A tryptophan in the last helix is the most distinctive residue of this site, with a glutamate and a phenylalanine right after it. The target is a response regulator transcription factor from Eggerthellaceae, possibly just one domain of it, and the binder is an antibody Fv.

Target: MSAWKNLSLRRAEPPTQGGQSLETFIDQNLVAYGAARQLSKREAEVLRLVLLGKDNQNIATAMHLAPSTVKVHMHHILQKAERSNRKELIQDFWEFS

Starting design: VH: EVQLVESGGGLVQPGGSLRLSCAASGFTISDYKMHWVRQAPGKGLEWVASIRLKYDKISYADSVKGRFTISADTSKNTAYLQMNSLRAEDTAVYYCARQARNFALLGLIRGGMDYWGQGTLVTVSS VL: DIQMTQSPSSLSASVGDRVTITCRASQSIIDFLAWYQQKPGKAPKLLIYSADNLQSGVPSRFSGSRSGTDFTLTISSLQPEDFATYYCQQNFNPPRTFGQGTKVEIK

Predicted complex (target, then binder):
């Protein structure tokens, strides 16, 4: 059993060693994506947690930020990626990768 | 109806060049990742190259890197594979294929190659 | 590069048999594996994408599954039209490597 940080609602799969593989895939591609979309270091950190399926409250807790600050980062990421919502942003990353 | 039609195959001497075309209809090639896949006679499938025009992303197999160039012309809705410095081991049927754009929230779904051409034969022989 | 080890390389089976073909990735590829069918002289045909999603128009007797880095294609009741060569392919990272293929022959 592996496979991982299973963020798709299409599969009810438990976390596995594959979570490292998903994180590895994201980390390998996030630097290039962040450069292509001109993301700041903080914005890239927020996006990483979005790609791992964290909601804004979980991101705020993990990054020691106010939830309102996470919302501001999300707005900036969406503007830089030229996307309207979280789903489109995630799709943009996966198609880039 | 989605269709892919390869052309440009033929007999060529080692060290020669050939350009393959993949004419697409029923979809816009700039919306999809496009692939070239080859199959030597009696052998299995080998991925060769891919292009995703929207993101200016191109990838090659190590066996062809530096010799082959994938490109596309959106005005003709056609992908190309320029093959230079051809070798006997490049002898194969060359397929073009489209990658489906299946997606689930958070990106744990990735489509396969849902449409293929019928292939064009390239023979590299003295 | 990610190696895809496919087994068996060939098998003989009768109409109605349950057939399983396995593919092992040399590292985790999540669910980013597809299965293709190829008949002689024809282009490959997509059967399964992302490990276990049936492509539109493919009969329900085909199914896919994943356990870690091991992937399985199952044909629940083999039909005469299923005699072909089957390939797995990872599309996690370039190069998008294929397995060597499994030829399914009539017994």
């Amino acid at each position: 059993m592996s496979a991982w940080k299973n963020l798709s609602l299409r599969r009810a799969e438990p976390p596995t060693q594959g979570g490292q593989s998903l994180e590895t895939f994201i980390d390998q591609n996030l630097v290039a994506y962040g450069a292509a979309r001109q993301l700041s270091k903080r914005e890239a950190e927020v996006l990483r947690l979005v790609l791992l399926g964290k909601d804004n409250q979980n991101i705020a807790t993990a990054m020691h930020l106010a939830p309102s600050t996470v919302k501001v980062h999300m707005h900036h990421i969406l503007q830089k990626a030229e996307r309207s919502n979280r789903k489109e942003l995630i799709q943009d990353f996966w198609e880039f990768s | 109806e989605v269709q892919l039609v390869e052309s440009g195959g033929g007999l060529v001497q080692p060290g020669g060049s050939l350009r393959l075309s993949c004419a697409a209809s029923g979809f816009t090639i700039s919306d999809y990742k496009m692939h070239w896949v080859r199959q030597a006679p009696g052998k299995g499938l080998e991925w060769v190259a891919s292009i995703r025009l929207k993101y200016d992303k191109i990838s090659y197999a190590d066996s062809v890197k530096g010799r082959f160039t994938i490109s596309a012309d959106t005005s003709k809705n056609t992908a190309y594979l320029q093959m230079n410095s051809l070798r006997a081991e490049d002898t194969a049927v060359y397929y073009c294929a489209r990658q489906a754009r299946n997606f689930a929230l958070l990106g744990l779904i990735r489509g396969g190659m849902d449409y293929w051409g019928q292939g064009t034969l390239v023979t590299v022989s003295s | 590069d990610i190696q895809m080890t496919q087994s068996p390389s060939s098998l003989s089976a009768s109409v109605g048999d349950r057939v399983t073909i396995t593919c092992r990735a040399s590292q985790s590829i999540i669910d980013f594996l597809a299965w293709y069918q190829q008949k002689p002289g024809k282009a490959p045909k997509l059967l399964i994408y992302s490990a276990d999603n049936l492509q539109s128009g493919v009969p329900s007797r085909f199914s896919g599954s994943r356990s870690g880095t091991d992937f399985t294609l199952t044909i629940s009741s083999l039909q005469p039209e299923d005699f072909a060569t089957y390939y797995c392919q990872q599309n996690f990272n370039p190069p998008r490597t294929f397995g060597q293929g499994t030829k399914v022959e009539i017994k």

Numbering is sequential along each chain. All structures and effects on binding here are computed, and none is measured.

At the start, heavy-chain Arg52 and Arg101 form salt bridges with target Glu95, while heavy-chain Tyr55 hydrogen-bonds to target Asp92 and Glu95. Heavy-chain Phe103 and light-chain Phe32 lie against target Trp94.

## Trial 1

Heavy-chain Tyr55Lys with light-chain Asn53Leu is predicted to diminish binding. Tyr55 supplies hydrogen bonds and a ring against target Glu95 and Phe96, whereas Asn53 has no steady contact. The variant cannot be placed reliably. Lysine may suit the nearby acids, but it probably cannot replace the ring's packing.

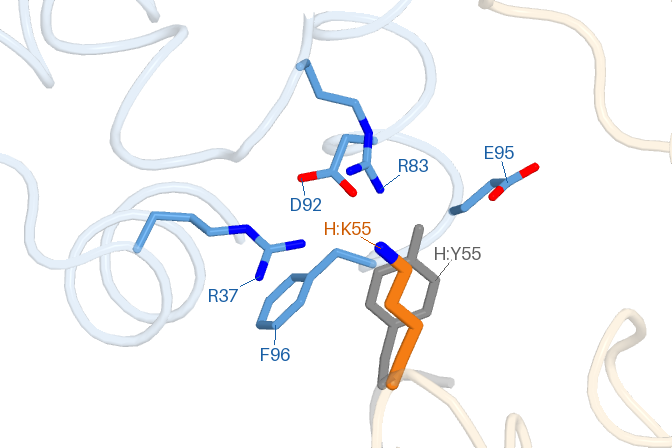
Heavy-chain Tyr55Lys, laid onto the earlier pose near target Asp92, Glu95 and Phe96, with the old side chain gray, the new orange and the target blue. Each close-up shows one of several predicted models, with close polar atoms joined by dashes; the text counts only contacts that most of the models share.

## Trial 2

Heavy-chain Leu105Arg and Arg110Tyr together underperform in silico. Leu105 rests on target Lys87, and Arg110 grazes target Phe25, Trp94 and Ser97. The new pose is uncertain, though an arginine beside Lys87 could introduce charge repulsion.

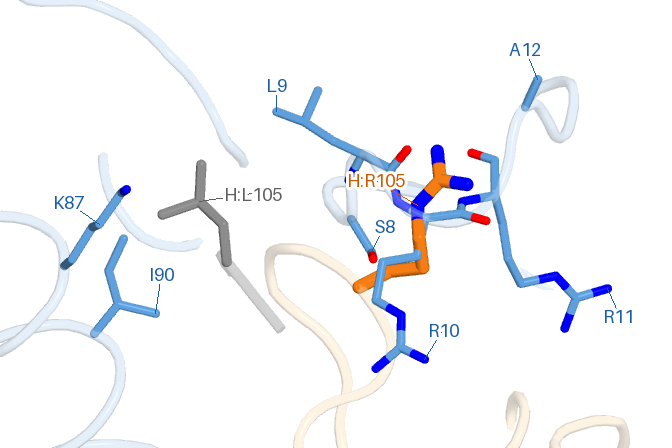
Heavy-chain Leu105Arg, laid onto the earlier pose near target Arg11, Lys87 and Ile90.

## Trial 3

Heavy-chain Arg52Asn plus light-chain Arg96Ala is predicted to boost binding, and both carry forward. Position 52 trades its salt bridge with target Glu95 for a faint touch, and position 96 loses a marginal contact with target Ser97. The pose shifts, and heavy-chain Tyr55, Lys57 and Arg110 gain hydrogen bonds to the backbone of target Asp92, Phe96 and Trp94, respectively. Removing two long, positive side chains may let the antibody settle better.

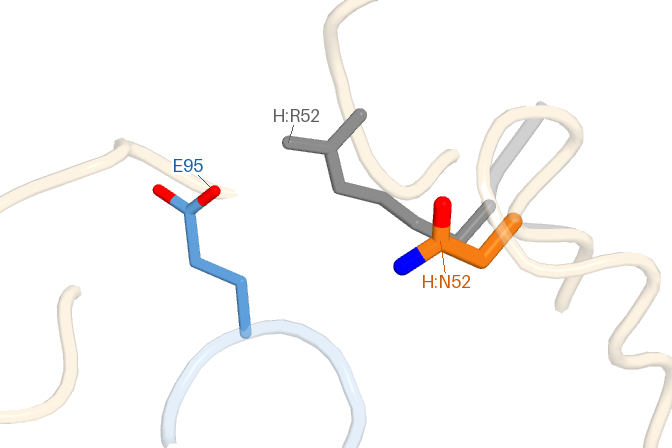
Heavy-chain Arg52Asn beside target Glu95.

## Trial 4

With heavy-chain Tyr55Ile, Phe103Tyr and Arg110Tyr, the design is expected to be a much weaker binder. No dependable pose emerges. Isoleucine cannot make Tyr55's hydrogen bonds to target Asp92, Arg110's bond to target Trp94 is at risk, and Tyr103 adds a hydroxyl to a ring that lies against target Lys87, Ile90 and Gln91. Any of these could contribute.

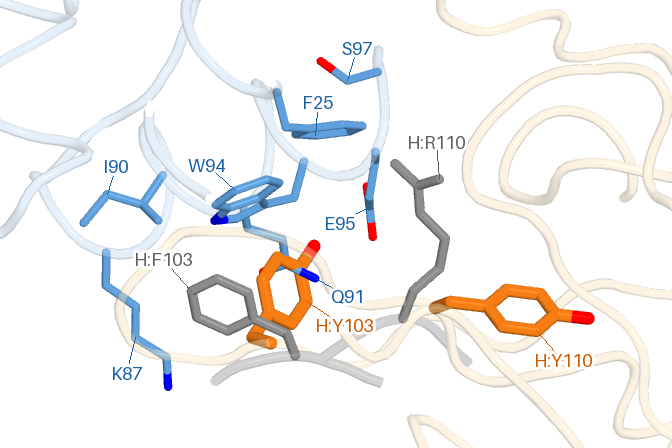
Heavy-chain Phe103Tyr and Arg110Tyr, laid onto the earlier pose near target Phe25, Ile90, Gln91 and Trp94.

## Trial 5

Heavy-chain Arg110Lys with light-chain Asp31Phe is expected to reduce affinity sharply. Arg110 bonds to the backbone of target Trp94, while Asp31 has no stable contact. The variant's placement is unresolved. Lysine keeps the charge but may lack the reach and geometry of arginine's guanidinium group.

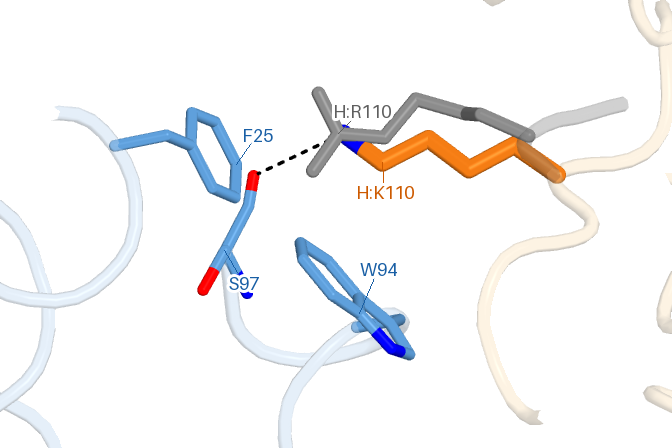
Heavy-chain Arg110Lys near target Phe25, Trp94 and Ser97.

## Trial 6

The pairing of heavy-chain Lys54His and light-chain Ile30Phe is predicted to be harmful. Lys54 sits near the like-charged target Arg83 but also bridges to target Glu95, and Ile30 nestles against target Leu22 and Phe25. Without a trustworthy new pose, a lost salt bridge and crowding by the ring are only possibilities.

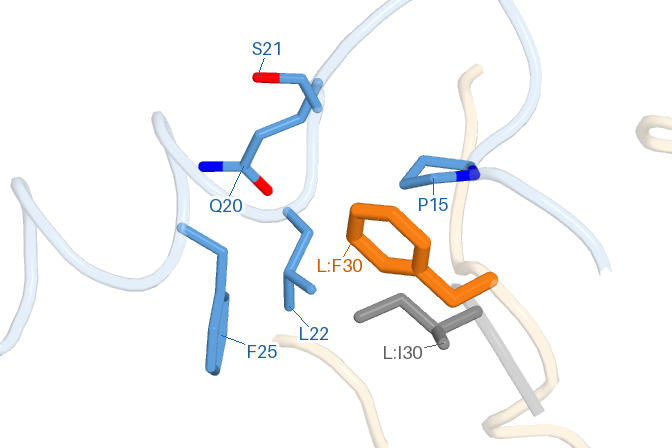
Light-chain Ile30Phe near target Ser21, Leu22 and Phe25.

## Trial 7

Heavy-chain Gly107Leu and light-chain Asp31Phe underperform the best design so far in silico. Gly107 only brushes target Trp94, Asp31 has no lasting contact, and the variant's pose is unclear. The loop may need glycine's flexibility, although Asp31Phe could equally be responsible.

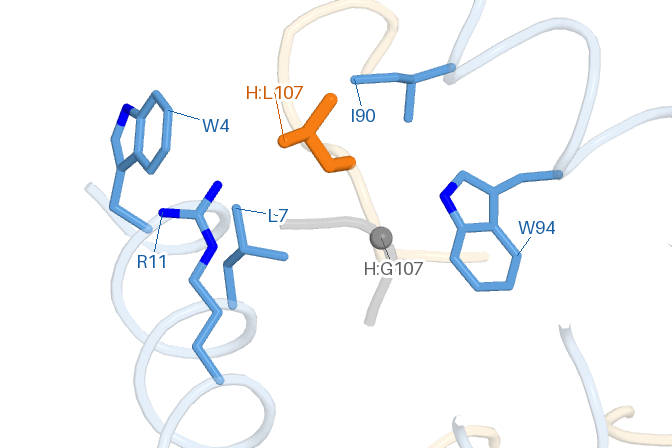
Heavy-chain Gly107Leu near target Trp4, Leu7, Ile90 and Trp94.

## Trial 8

Heavy-chain Leu108Gly with light-chain Phe32Lys is predicted to be harmless but no improvement, so neither is kept. Position 108 leaves target Leu22 and just skims Ile90 and Trp94. Lys32 retains the contact with target Trp94 but loses Phe25. In the shifted pose, heavy-chain Arg110 leans on Trp94, perhaps offsetting losses that include heavy-chain Leu105's contact with target Lys87.

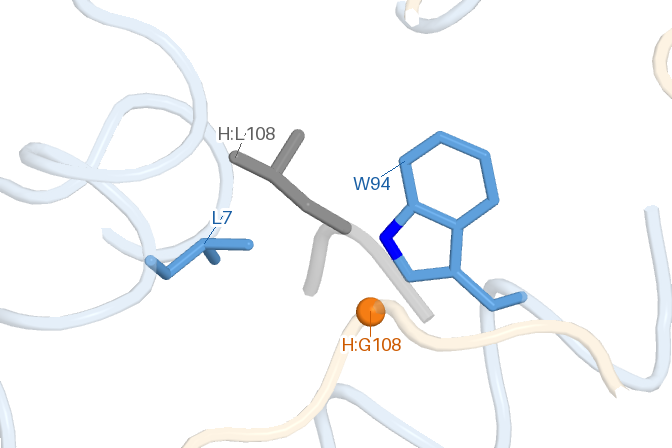
Heavy-chain Leu108Gly near target Leu7 and Trp94, with the old binder laid onto the new pose.

## Trial 9

Heavy-chain Lys57Arg with light-chain Ile30Val and Phe92Tyr is expected to enhance affinity, and all three stay. Tyr92 keeps its ring against target Phe25 and adds hydrogen bonds to the backbone of Ser21 and Phe25, a plausible benefit of the hydroxyl. Val30 keeps target Leu22 and trades Phe25 for Ser21, while Arg57 preserves lysine's contacts with target Phe96.

As the pose moves, heavy-chain Asn102 gains hydrogen bonds to target Gln91, Trp94 and Glu95, and heavy-chain Arg110 loses its bond to Trp94. The credit belongs to the three mutations as a set.

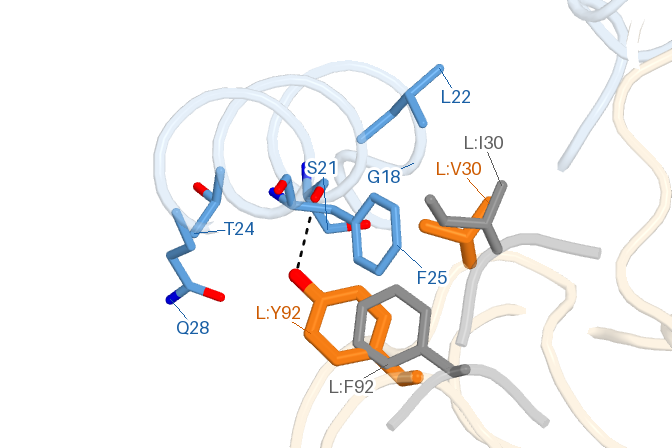
Light-chain Phe92Tyr and Ile30Val near target Ser21, Leu22 and Phe25.

## Trial 10

A weaker binder is expected from heavy-chain Tyr55Gly and Arg110Gln. Before the change, Tyr55 engages target Asp92, Glu95 and Phe96, and Arg110 reaches target Phe25 and the Ser97 backbone. Neither replacement holds a steady contact. The shifted pose offers a salt bridge from heavy-chain Asp56 to target Arg37, among other gains, but these apparently fall short.

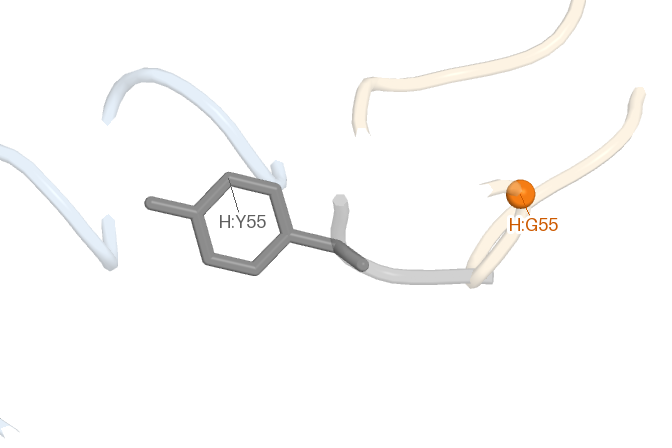
Heavy-chain Tyr55Gly, with the old binder laid onto the new pose and no target residue close enough to draw.

## Trial 11

Heavy-chain Arg101Gly and Gly107Arg, with light-chain Asp31Asn, are predicted to diminish binding greatly. Of the original residues, only Arg101 has steady contacts, lying against target Glu95 and forming a salt bridge with it. Their removal is a likely cause, but the variant has no reliable pose and moving a glycine could also reshape the loop.

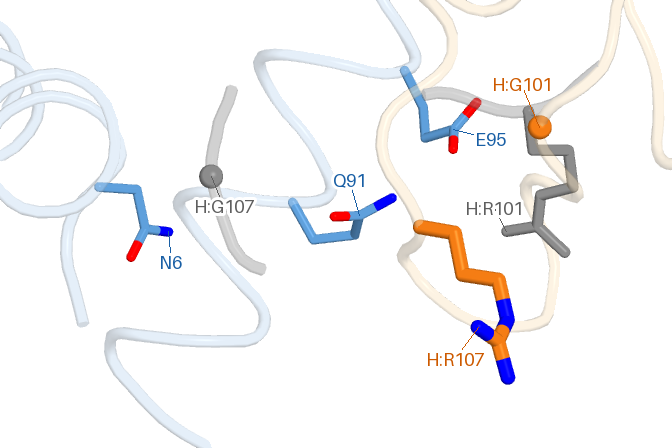
Heavy-chain Gly107Arg and Arg101Gly, laid onto the earlier pose near target Asn6, Gln91 and Glu95.

## Trial 12

Reverting two positions with heavy-chain Asn52Arg and Arg57Lys is expected to reduce affinity. Arg52 regains its salt bridge with target Glu95 in place of asparagine's bond to that residue's backbone. Lys57 still touches target Phe96 but loses its hydrogen bond. The pose shifts and heavy-chain Asn102 loses all three of its hydrogen bonds, suggesting that this network is worth more than another salt bridge.

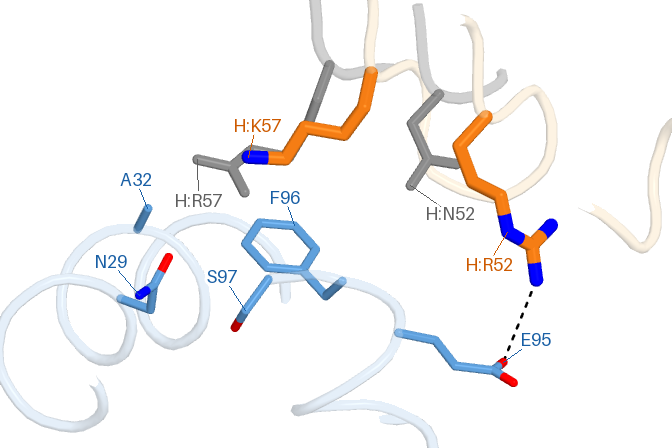
Heavy-chain Arg57Lys and Asn52Arg near target Glu95, Phe96 and Ser97.

## Trial 13

Heavy-chain Arg57Lys and Gly107Leu plus light-chain Asp31Asn underperform in silico. Lys57 keeps both interactions with target Phe96, Leu107 gains contact with target Ile90, and position 31 remains unengaged. The cost may lie in the altered pose, where heavy-chain Asn102 loses its bonds to target Trp94 and Glu95, and heavy-chain Ala104 loses its bond to target Gln91.

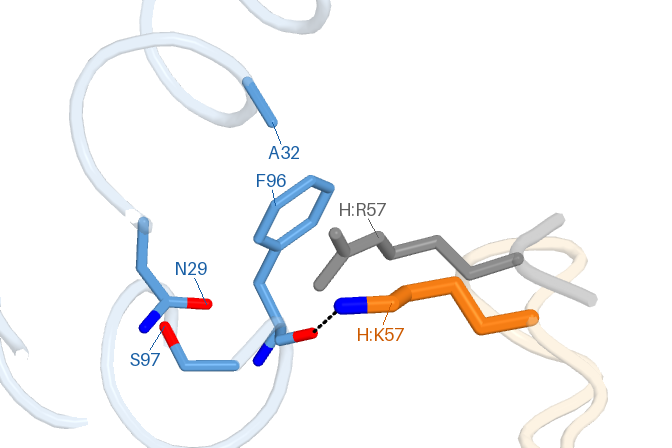
Heavy-chain Arg57Lys near target Asn29, Phe96 and Ser97.

## Trial 14

Heavy-chain Ala104Gly with light-chain Asn91Asp is predicted to be helpful, and both are kept. Position 104 gives up its contacts with target Gln91 and Trp94, and light-chain position 91 has no steady contact either way. The pose adjusts so that heavy-chain Leu106 meets target Lys87 and Ile90, and heavy-chain Asn102 settles against target Glu95, while a few other contacts lapse. Glycine may let the loop fit better, though the contacts do not establish this.

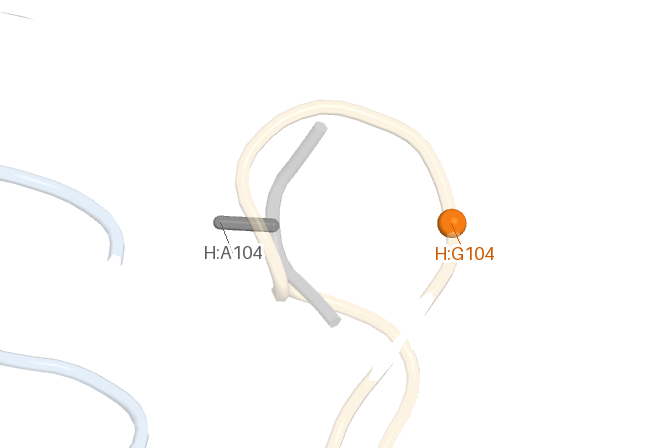
Heavy-chain Ala104Gly, with the old binder laid onto the new pose and no target residue near enough to show.

## Trial 15

Heavy-chain Phe103Lys and light-chain Asp31Asn outperform the best design so far in silico, and both carry forward. Position 103 has no steady contact before or after. Asp31, which by now forms a salt bridge with target Arg11, becomes an asparagine that only grazes target Leu7. The contacts do not explain the gain.

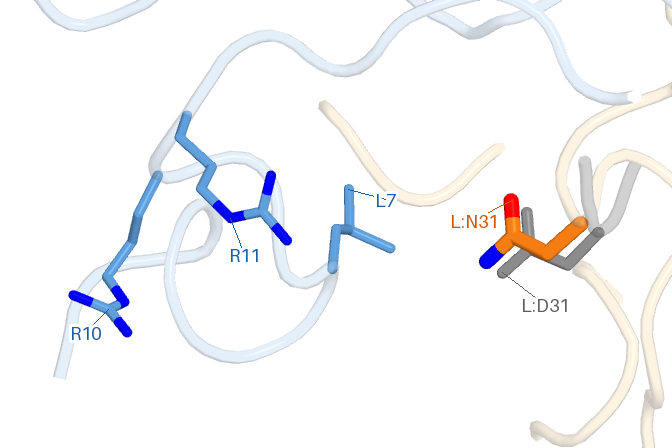
Light-chain Asp31Asn near target Leu7, Arg10 and Arg11.

## Trial 16

Heavy-chain Lys54Arg with Tyr55Gln is predicted to be very harmful, and the variant cannot be positioned with any certainty. Arginine retains the positive charge that Lys54 holds near target Arg83. Glutamine could hydrogen-bond to target Asp92, but it lacks the ring that covers Asp92, Glu95 and Phe96, which probably matters.

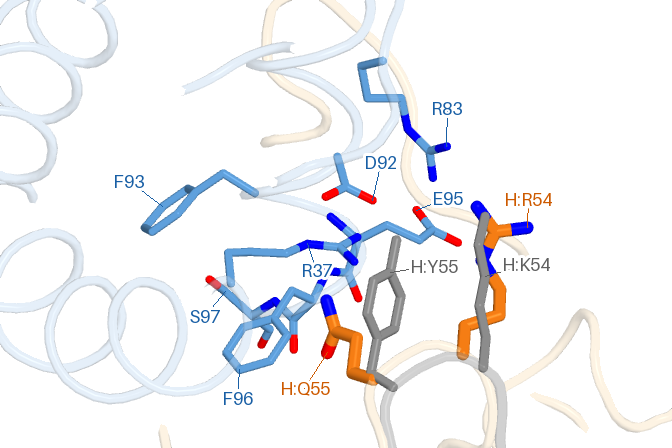
Heavy-chain Tyr55Gln and Lys54Arg, laid onto the earlier pose near target Arg83, Asp92, Glu95 and Phe96.

## What the target wants

The best design overall comes from trial 15. It has a confidently modelled interface and is expected to be a much stronger binder than the start. It carries heavy-chain Arg52Asn, Lys57Arg, Phe103Lys and Ala104Gly, and light-chain Ile30Val, Asp31Asn, Asn91Asp, Phe92Tyr and Arg96Ala.

Final design: VH: EVQLVESGGGLVQPGGSLRLSCAASGFTISDYKMHWVRQAPGKGLEWVASINLKYDRISYADSVKGRFTISADTSKNTAYLQMNSLRAEDTAVYYCARQARNKGLLGLIRGGMDYWGQGTLVTVSS VL: DIQMTQSPSSLSASVGDRVTITCRASQSIVNFLAWYQQKPGKAPKLLIYSADNLQSGVPSRFSGSRSGTDFTLTISSLQPEDFATYYCQQDYNPPATFGQGTKVEIK

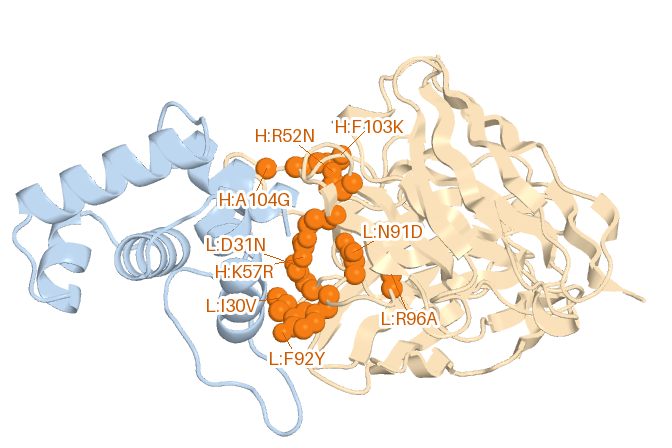
The whole final complex, with the target pale blue, the binder pale orange and side chains that differ from the start as orange spheres.

The predictions favor a close fit along the target's C-terminal end. On the heavy chain, that means tyrosine at 55 for target Asp92, Glu95 and Phe96, arginine at 101 for Glu95, and Asn102, Arg57 and Arg110 bonding to the backbone of target Trp94, Phe96 and Ser97. Heavy-chain leucines at 105, 106 and 108 together cover target Trp4, Leu7, Lys87, Ile90 and Trp94, although an earlier design tolerates losing Leu108.

On the light chain, the predictions favor a small aliphatic residue at 30 against target Leu22, and tyrosine at 92 to combine packing on target Phe25 with a bond to the Ser21 backbone.

They disfavor replacing heavy-chain Tyr55, Arg101 or Arg110, adding bulk at heavy-chain Gly107, and restoring arginine at heavy-chain 52 for the sake of its salt bridge. Every trial changes several residues, so each single-position preference remains an inference.